# Fitting a minibinder to ribosomal protein bS6

The binder covers a broad face of small ribosomal subunit protein bS6 from an Omnitrophica bacterium. This surface consists mostly of strands and an adjoining loop, with nonpolar and aromatic side chains lying among charged ones.

Target sequence: MKKYEGMFIIKADLAKEGLEKTATQVQDIIKKQDGSLDNIKEWGKQKLAYPIKKHKEGVYYLIDFHIDTTAIAKIRRSFSLNESILRVLITEQA

Starting binder, 89 residues: GILAKVDKDILKKMIKNLNENNGLDFDPDKVVDELKSDKNEKPRPDKDAGKDPWALARKTLTIDGKTYSFLALVNYKTGELLGLLVRQQ

Backbone model:
Amino acid sequence: MKKYEGMFIIKADLAKEGLEKTATQVQDIIKKQDGSLDNIKEWGKQKLAYPIKKHKEGVYYLIDFHIDTTAIAKIRRSFSLNESILRVLITEQA
Amino acid sequence: GILAKVDKDILKKMIKNLNENNGLDFDPDKVVDELKSDKNEKPRPDKDAGKDPWALARKTLTIDGKTYSFLALVNYKTGELLGLLVRQQ
Repeated sequence: MKKYEGMFIIKADLAKEGLEKTATQVQDIIKKQDGSLDNIKEWGKQKLAYPIKKHKEGVYYLIDFHIDTTAIAKIRRSFSLNESILRVLITEQA
Repeated sequence: GILAKVDKDILKKMIKNLNENNGLDFDPDKVVDELKSDKNEKPRPDKDAGKDPWALARKTLTIDGKTYSFLALVNYKTGELLGLLVRQQ
């Protein structure tokens, strides 16, 4: 297992409940692949430099987690199917 | 640095957006030069992104005696910038 940081940009026009549901769905995808969550931080709503799927703003979440490297492709695929997630960036921590 | 490739006008626009979104009053011209320097930069390339060269870049700047952490989502080969975030330490 290796340590990762996931940066997620979520649609900014969701109500609070929709944002919480999306954040929970991200966590569940990681857990389903036997990953462990270390930290979750919301960085808030910010304008994007260019629109994604016609959205000019996004809510940024940073999630620290541990997971088997072989599961990264699987979780990326699951995140890509979530219409509330505009962008995902997964970086390996030292 | 990794932000050196980012177009100055785009970066200035994103700094103005940071001011509006966070209630700040950064001078875009001065902050752009500081963000584009090589100092205090630790980029984290995206792993397993299918060879798309995106990274998270973190930089710390001291502005008017206050320390700020900047986080940029940037394509480190083209200089394309998607997002810029800031938090006071």

All structures and binding changes here are computational predictions, unconfirmed by measurement. Each mutant is built on and compared with the current lead, the best design so far. Target residues are labelled as such; all others are the binder's.

## Mutant 1

Would Asp46 to Ser, Lys47 to His and Gly83 to Pro hurt the binder's grip?

Result: Yes, predicted binding weakens greatly. In the current lead, loop residue Asp46 forms a salt bridge with target Arg76 and a hydrogen bond to the backbone of target Ile90, while Lys47 and Gly83 only graze the target. The mutant cannot be placed reliably, so its contacts are unknown. Losing the charge or putting proline in strand 4 could each be responsible.

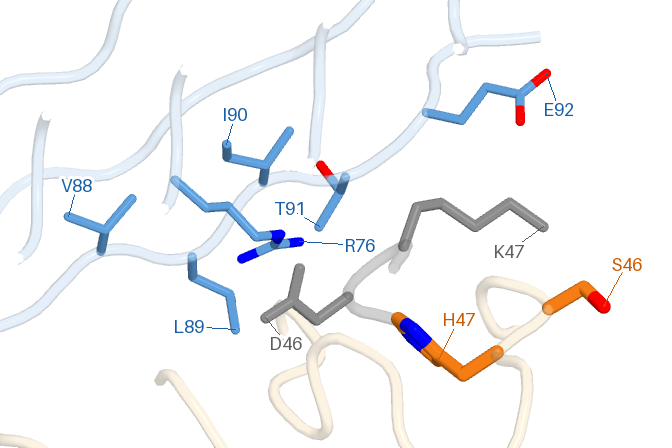
Lys47 to His and Asp46 to Ser are laid onto the earlier pose near target Arg76 and Ile90, with old side chains gray, new ones orange and target residues blue. In every panel, a dashed line is a polar contact in that particular model; only those that persist from model to model count as bonds in the text.

## Mutant 2

If Trp54 to Val were made, would binding suffer?

Result: Yes, it is predicted to suffer badly. Trp54, in strand 2, rests against target Arg87, whereas valine meets target Leu89. Leu82 also loses contact with target Leu48 and Ile52. A short, branched side chain may fill this space poorly.

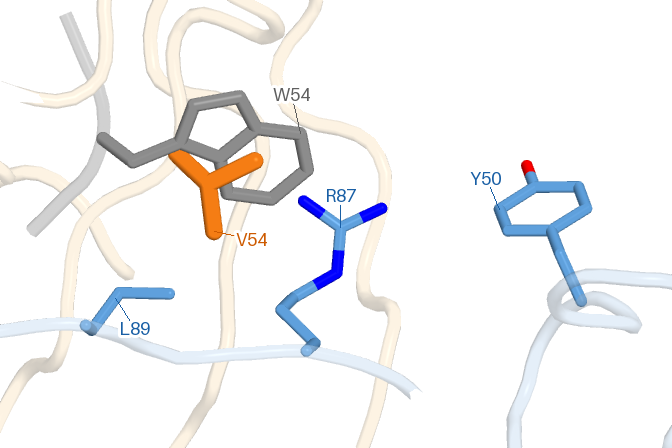
Trp54 to Val is shown with target Tyr50, Arg87 and Leu89.

## Mutant 3

Should Asp52 to Phe with Leu85 to Ala be considered a gain in binding?

Result: No, the pair loses predicted binding. Asp52 brushes target Arg87, and phenylalanine finds no lasting partner. Ala85 still touches target Trp43 and Gln46 but gives up target Tyr60. Asn21, Trp54 and Leu82 lose contacts too, and neither replacement can be blamed alone.

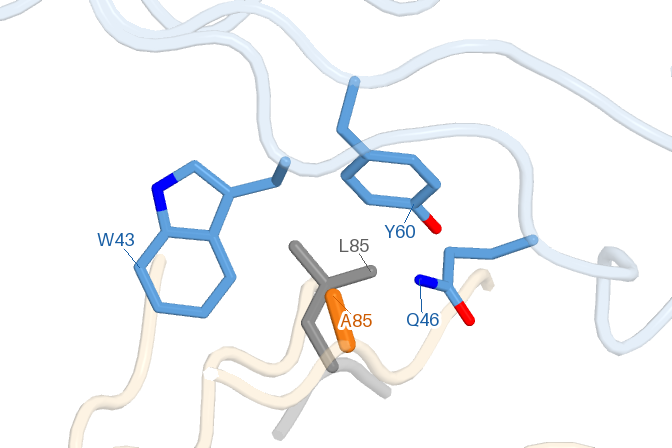
Leu85 to Ala is shown with target Trp43, Gln46 and Tyr60.

## Mutant 4

Which better describes Leu81 to Gln: a stronger binder than the current lead, or a weaker one?

Result: A much weaker one, by prediction. Loop residue Leu81 only skims target Ala49 and Tyr50, and the mutant has no dependable bound position. Direct contacts do not explain the loss; perhaps leucine helps shape the binder's own loop.

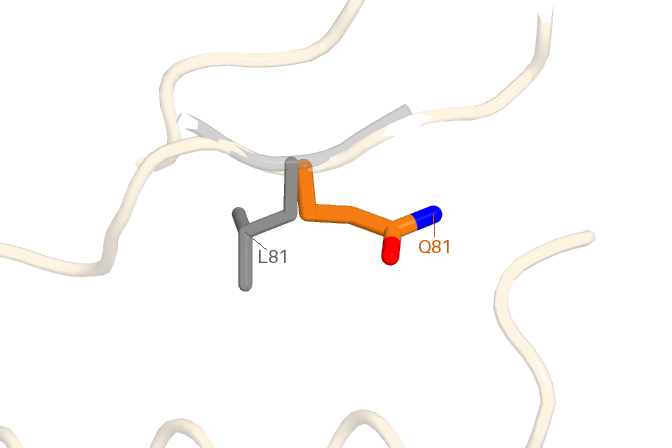
Leu81 to Gln is shown with no target residue near enough to draw.

## Mutant 5

Do Lys47 to Val, Leu85 to Ala and Arg87 to Met make the binder stickier?

Result: No, it is modelled as about equally sticky. Where lysine hardly reached the target, Val47 lies against target Tyr4, Ile90, Thr91 and Glu92 and pairs backbones with target Ile90. Ala85 keeps leucine's partners. Met87 removes a positive charge beside target Lys41 but loses the hydrogen bond to the backbone of target Glu42. Gains and losses may cancel, and the starting design remains the current lead.

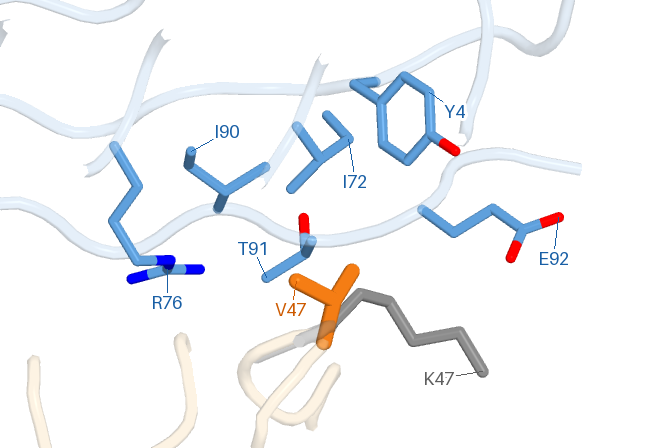
Lys47 to Val is shown with target Tyr4, Ile90, Thr91 and Glu92.

## Mutant 6

Would Leu73 to Ile and Gly83 to Val hurt the binder's grip?

Result: No, they are predicted to improve it. Val83, in strand 4, sits against target Tyr60, which glycine scarcely touched. Ile73, in strand 3, keeps target Leu89 but releases target Met7, which Leu71 picks up. Added nonpolar surface against the tyrosine ring plausibly helps, though the replacements are not tested separately. Both are carried forward.

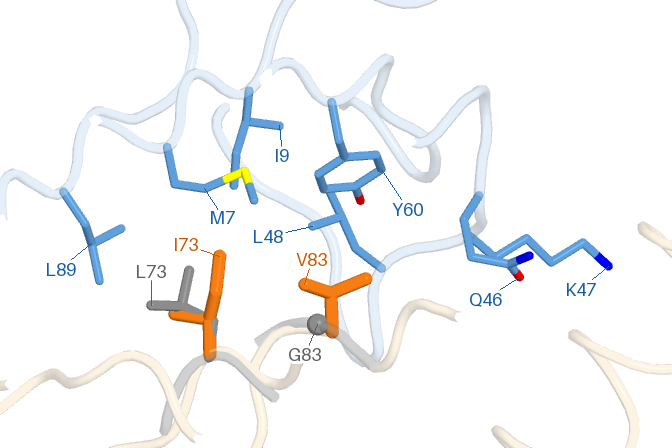
Leu73 to Ile and Gly83 to Val are shown with target Met7, Tyr60 and Leu89.

## Mutant 7

If Glu80 to Lys were made, would binding suffer?

Result: No, it is expected to hold steady. This loop position loses its hydrogen bond to target Tyr50 but still leans on that residue, suggesting that neither the bond nor the negative charge is essential. The current lead keeps Glu80.

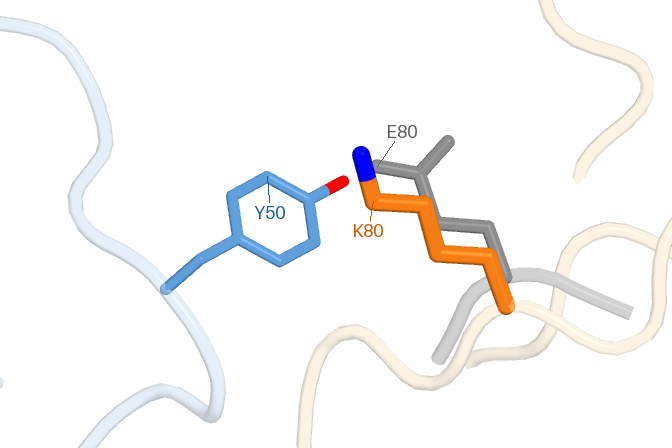
Glu80 to Lys is shown with target Tyr50.

## Mutant 8

Should Asn21 to Glu, Trp54 to Met and Arg87 to Lys count as a gain in binding?

Result: Yes, predicted binding improves. In helix 1, Glu21 trades a hydrogen bond to the backbone of target Lys45 for packing against that residue, despite the like charge of target Glu57 nearby. Flexible Met54 settles on target Leu89, which tryptophan by now only grazed. Lys87 preserves arginine's contacts with target Glu42 and Trp43. The credit cannot be divided, and all three enter the current lead.

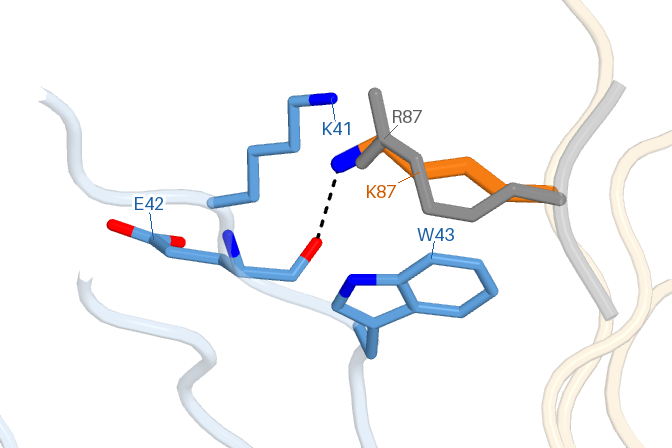
Arg87 to Lys is shown with target Lys41, Glu42 and Trp43.

## Mutant 9

Do Leu18 to Arg, Glu21 to Pro and Arg58 to Ala give a stronger binder or a weaker one?

Result: A weaker one, as computed. Arg18 largely lets go of target Gln46, Pro21 leaves target Lys45, and Ala58 cannot form arginine's salt bridge with target Glu5. Any of these could matter, and proline may also distort helix 1.

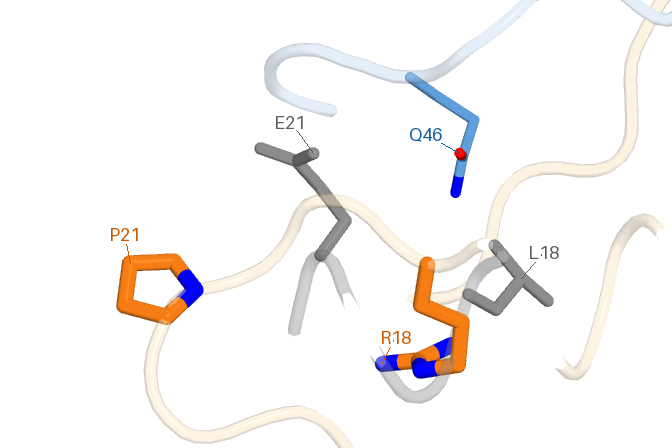
Glu21 to Pro and Leu18 to Arg are shown near target Gln46, with the old binder laid onto the new pose.

## Mutant 10

Do Asn17 to Asp, Asp52 to Glu and Val83 to Gly make the binder stickier?

Result: No, it is predicted to be far less sticky. Asp17 gains a salt bridge with target Lys47, and Glu52 retains the one aspartate makes with target Arg87. Gly83, however, surrenders valine's packing against target Gln46 and Tyr60. Together with mutant 6, this suggests that a side chain at position 83 matters, without isolating its effect.

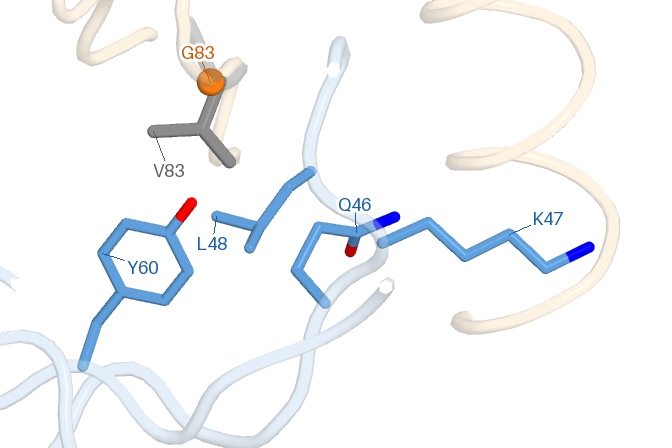
Val83 to Gly is shown with target Gln46 and Tyr60.

## Mutant 11

Would Met14 to Ala, Leu18 to Pro and Glu21 to Ile hurt the binder's grip?

Result: Yes, modelled binding falls sharply. All three lie in helix 1. Ala14 loses methionine's hold on target Leu48 and Ala49, Pro18 only brushes target Gln46, and Ile21 leaves target Lys45. Lost packing and a proline-strained helix are both plausible causes.

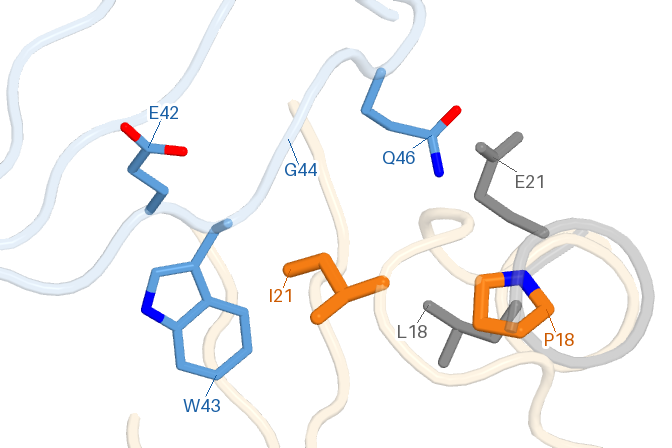
Glu21 to Ile and Leu18 to Pro are shown near target Trp43 and Gln46, with the old binder laid onto the new pose.

## Mutant 12

If Glu20 to Leu and Asp46 to Val were made, would binding suffer?

Result: Yes, it is predicted to suffer. Leu20 loses only a faint contact with target Lys47. Nonpolar Val46 forfeits the salt bridge with target Arg76, the hydrogen bond to target Ile90 and the surrounding packing, making it the likelier cause.

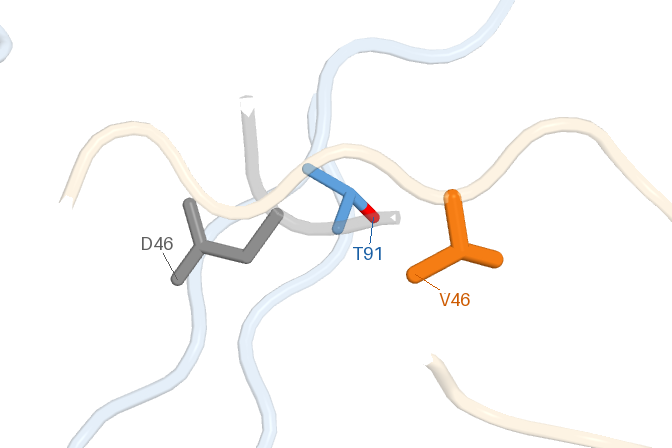
Asp46 to Val is shown near target Thr91, with the old binder laid onto the new pose.

## Mutant 13

Should Lys47 to Arg with Lys87 to Arg be considered a gain in binding?

Result: No, the computed effect is neutral. Position 47 stays at the fringe of the interface. Arg87 exchanges the hydrogen bond to target Glu42 for contact with the like-charged target Lys41. Both replacements conserve charge, which may explain the tolerance. The lysines stay.

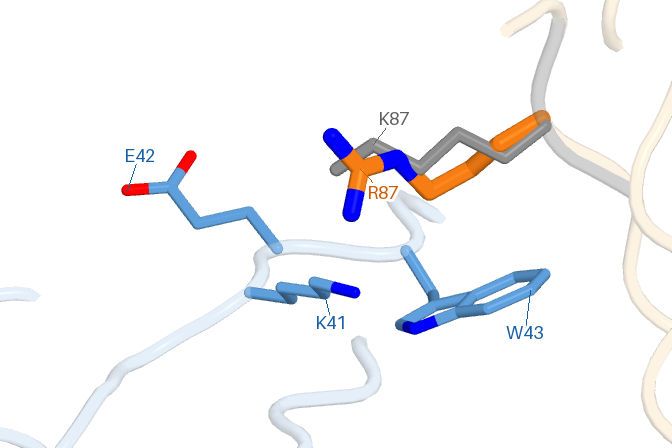
Lys87 to Arg is shown with target Lys41, Glu42 and Trp43.

## Mutant 14

Which better describes Pro43 to Val: a stronger binder than the current lead, or a weaker one?

Result: A stronger one, by prediction. Neither residue touches the target consistently, but Asn17 now meets target Lys47 and Ile73 reaches target Ile9. Valine suits strands better than proline does, so it may help indirectly by settling strand 1. It is carried forward.

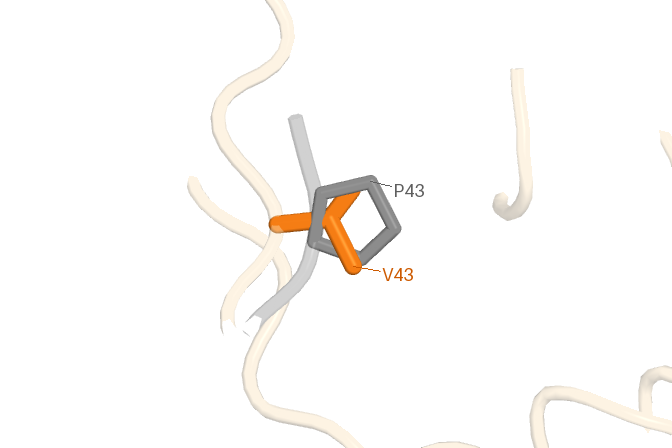
Pro43 to Val is shown with no target residue near enough to draw.

## Mutant 15

Does Leu82 to His make the binder stickier?

Result: No, it is modelled as less sticky. Leu82, in strand 4, nestles among target Leu48, Tyr50 and Ile52. Histidine keeps the backbone pairing with target Ala49 and adds a hydrogen bond to target Arg87, but loses that packing. The new polar bond apparently cannot replace the hydrophobic fit.

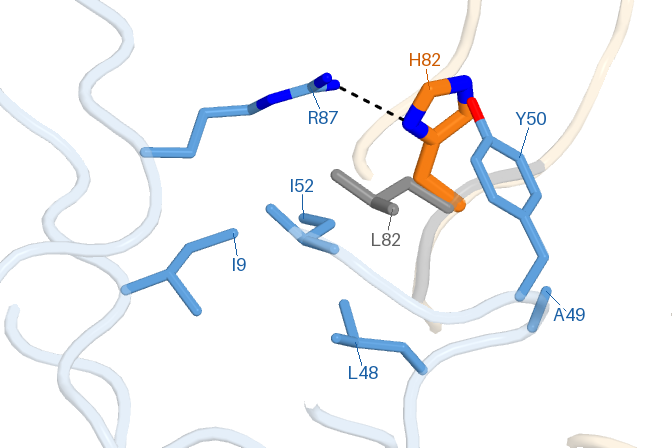
Leu82 to His is shown with target Leu48, Tyr50, Ile52 and Arg87.

## Mutant 16

Would Glu20 to Met hurt the binder's grip?

Result: No, binding is expected to hold steady. Glu20 only grazes target Lys47, and methionine finds no regular partner, so this helix position seems peripheral. Asn17 also loses its contact with target Lys47 at no evident cost. Glu20 stays.

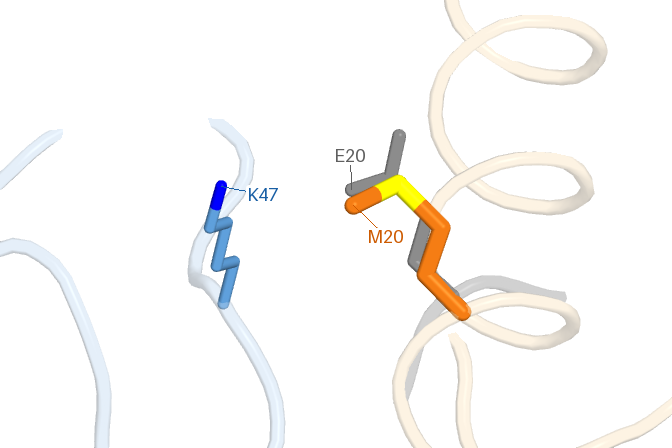
Glu20 to Met is shown with target Lys47.

## What this target wants

The best design is mutant 14, with a confidently modelled interface and far better predicted binding than the start. It carries Asn21 to Glu, Pro43 to Val, Trp54 to Met, Leu73 to Ile, Gly83 to Val and Arg87 to Lys.

Final sequence: GILAKVDKDILKKMIKNLNEENGLDFDPDKVVDELKSDKNEKVRPDKDAGKDPMALARKTLTIDGKTYSFLAIVNYKTGELLVLLVKQQ

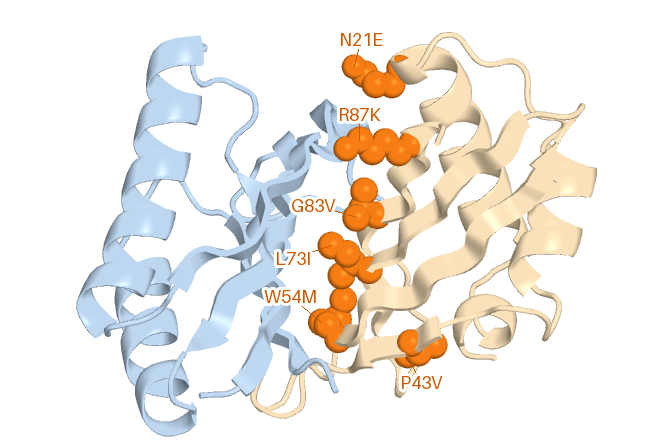
The final complex shows the target in pale blue and the binder in pale orange, with side chains that differ from the start as orange spheres.

The predictions favor nonpolar side chains across the binder's strands. Leu82 fits among target Leu48, Tyr50 and Ile52, while Val83 and Leu85 cover target Gln46 and Tyr60. Met54, Leu56, Leu71 and Ile73 share the patch around target Met7 and Leu89. Met14 and Leu18 add packing from helix 1, and valine is preferred to proline at position 43, away from direct contact.

Around this core, the favored design pairs opposite charges: Asp46 with target Arg76, Asp52 with target Arg87, and Arg44 and Arg58 with target Glu5. Positions 20 and 80 appear tolerant.

The predictions disfavor valine at position 54 and the polar replacements tried for Leu81 and Leu82. With less certainty, because these came in combinations, they also argue against removing the charge at 46, glycine or proline at 83, and proline in helix 1.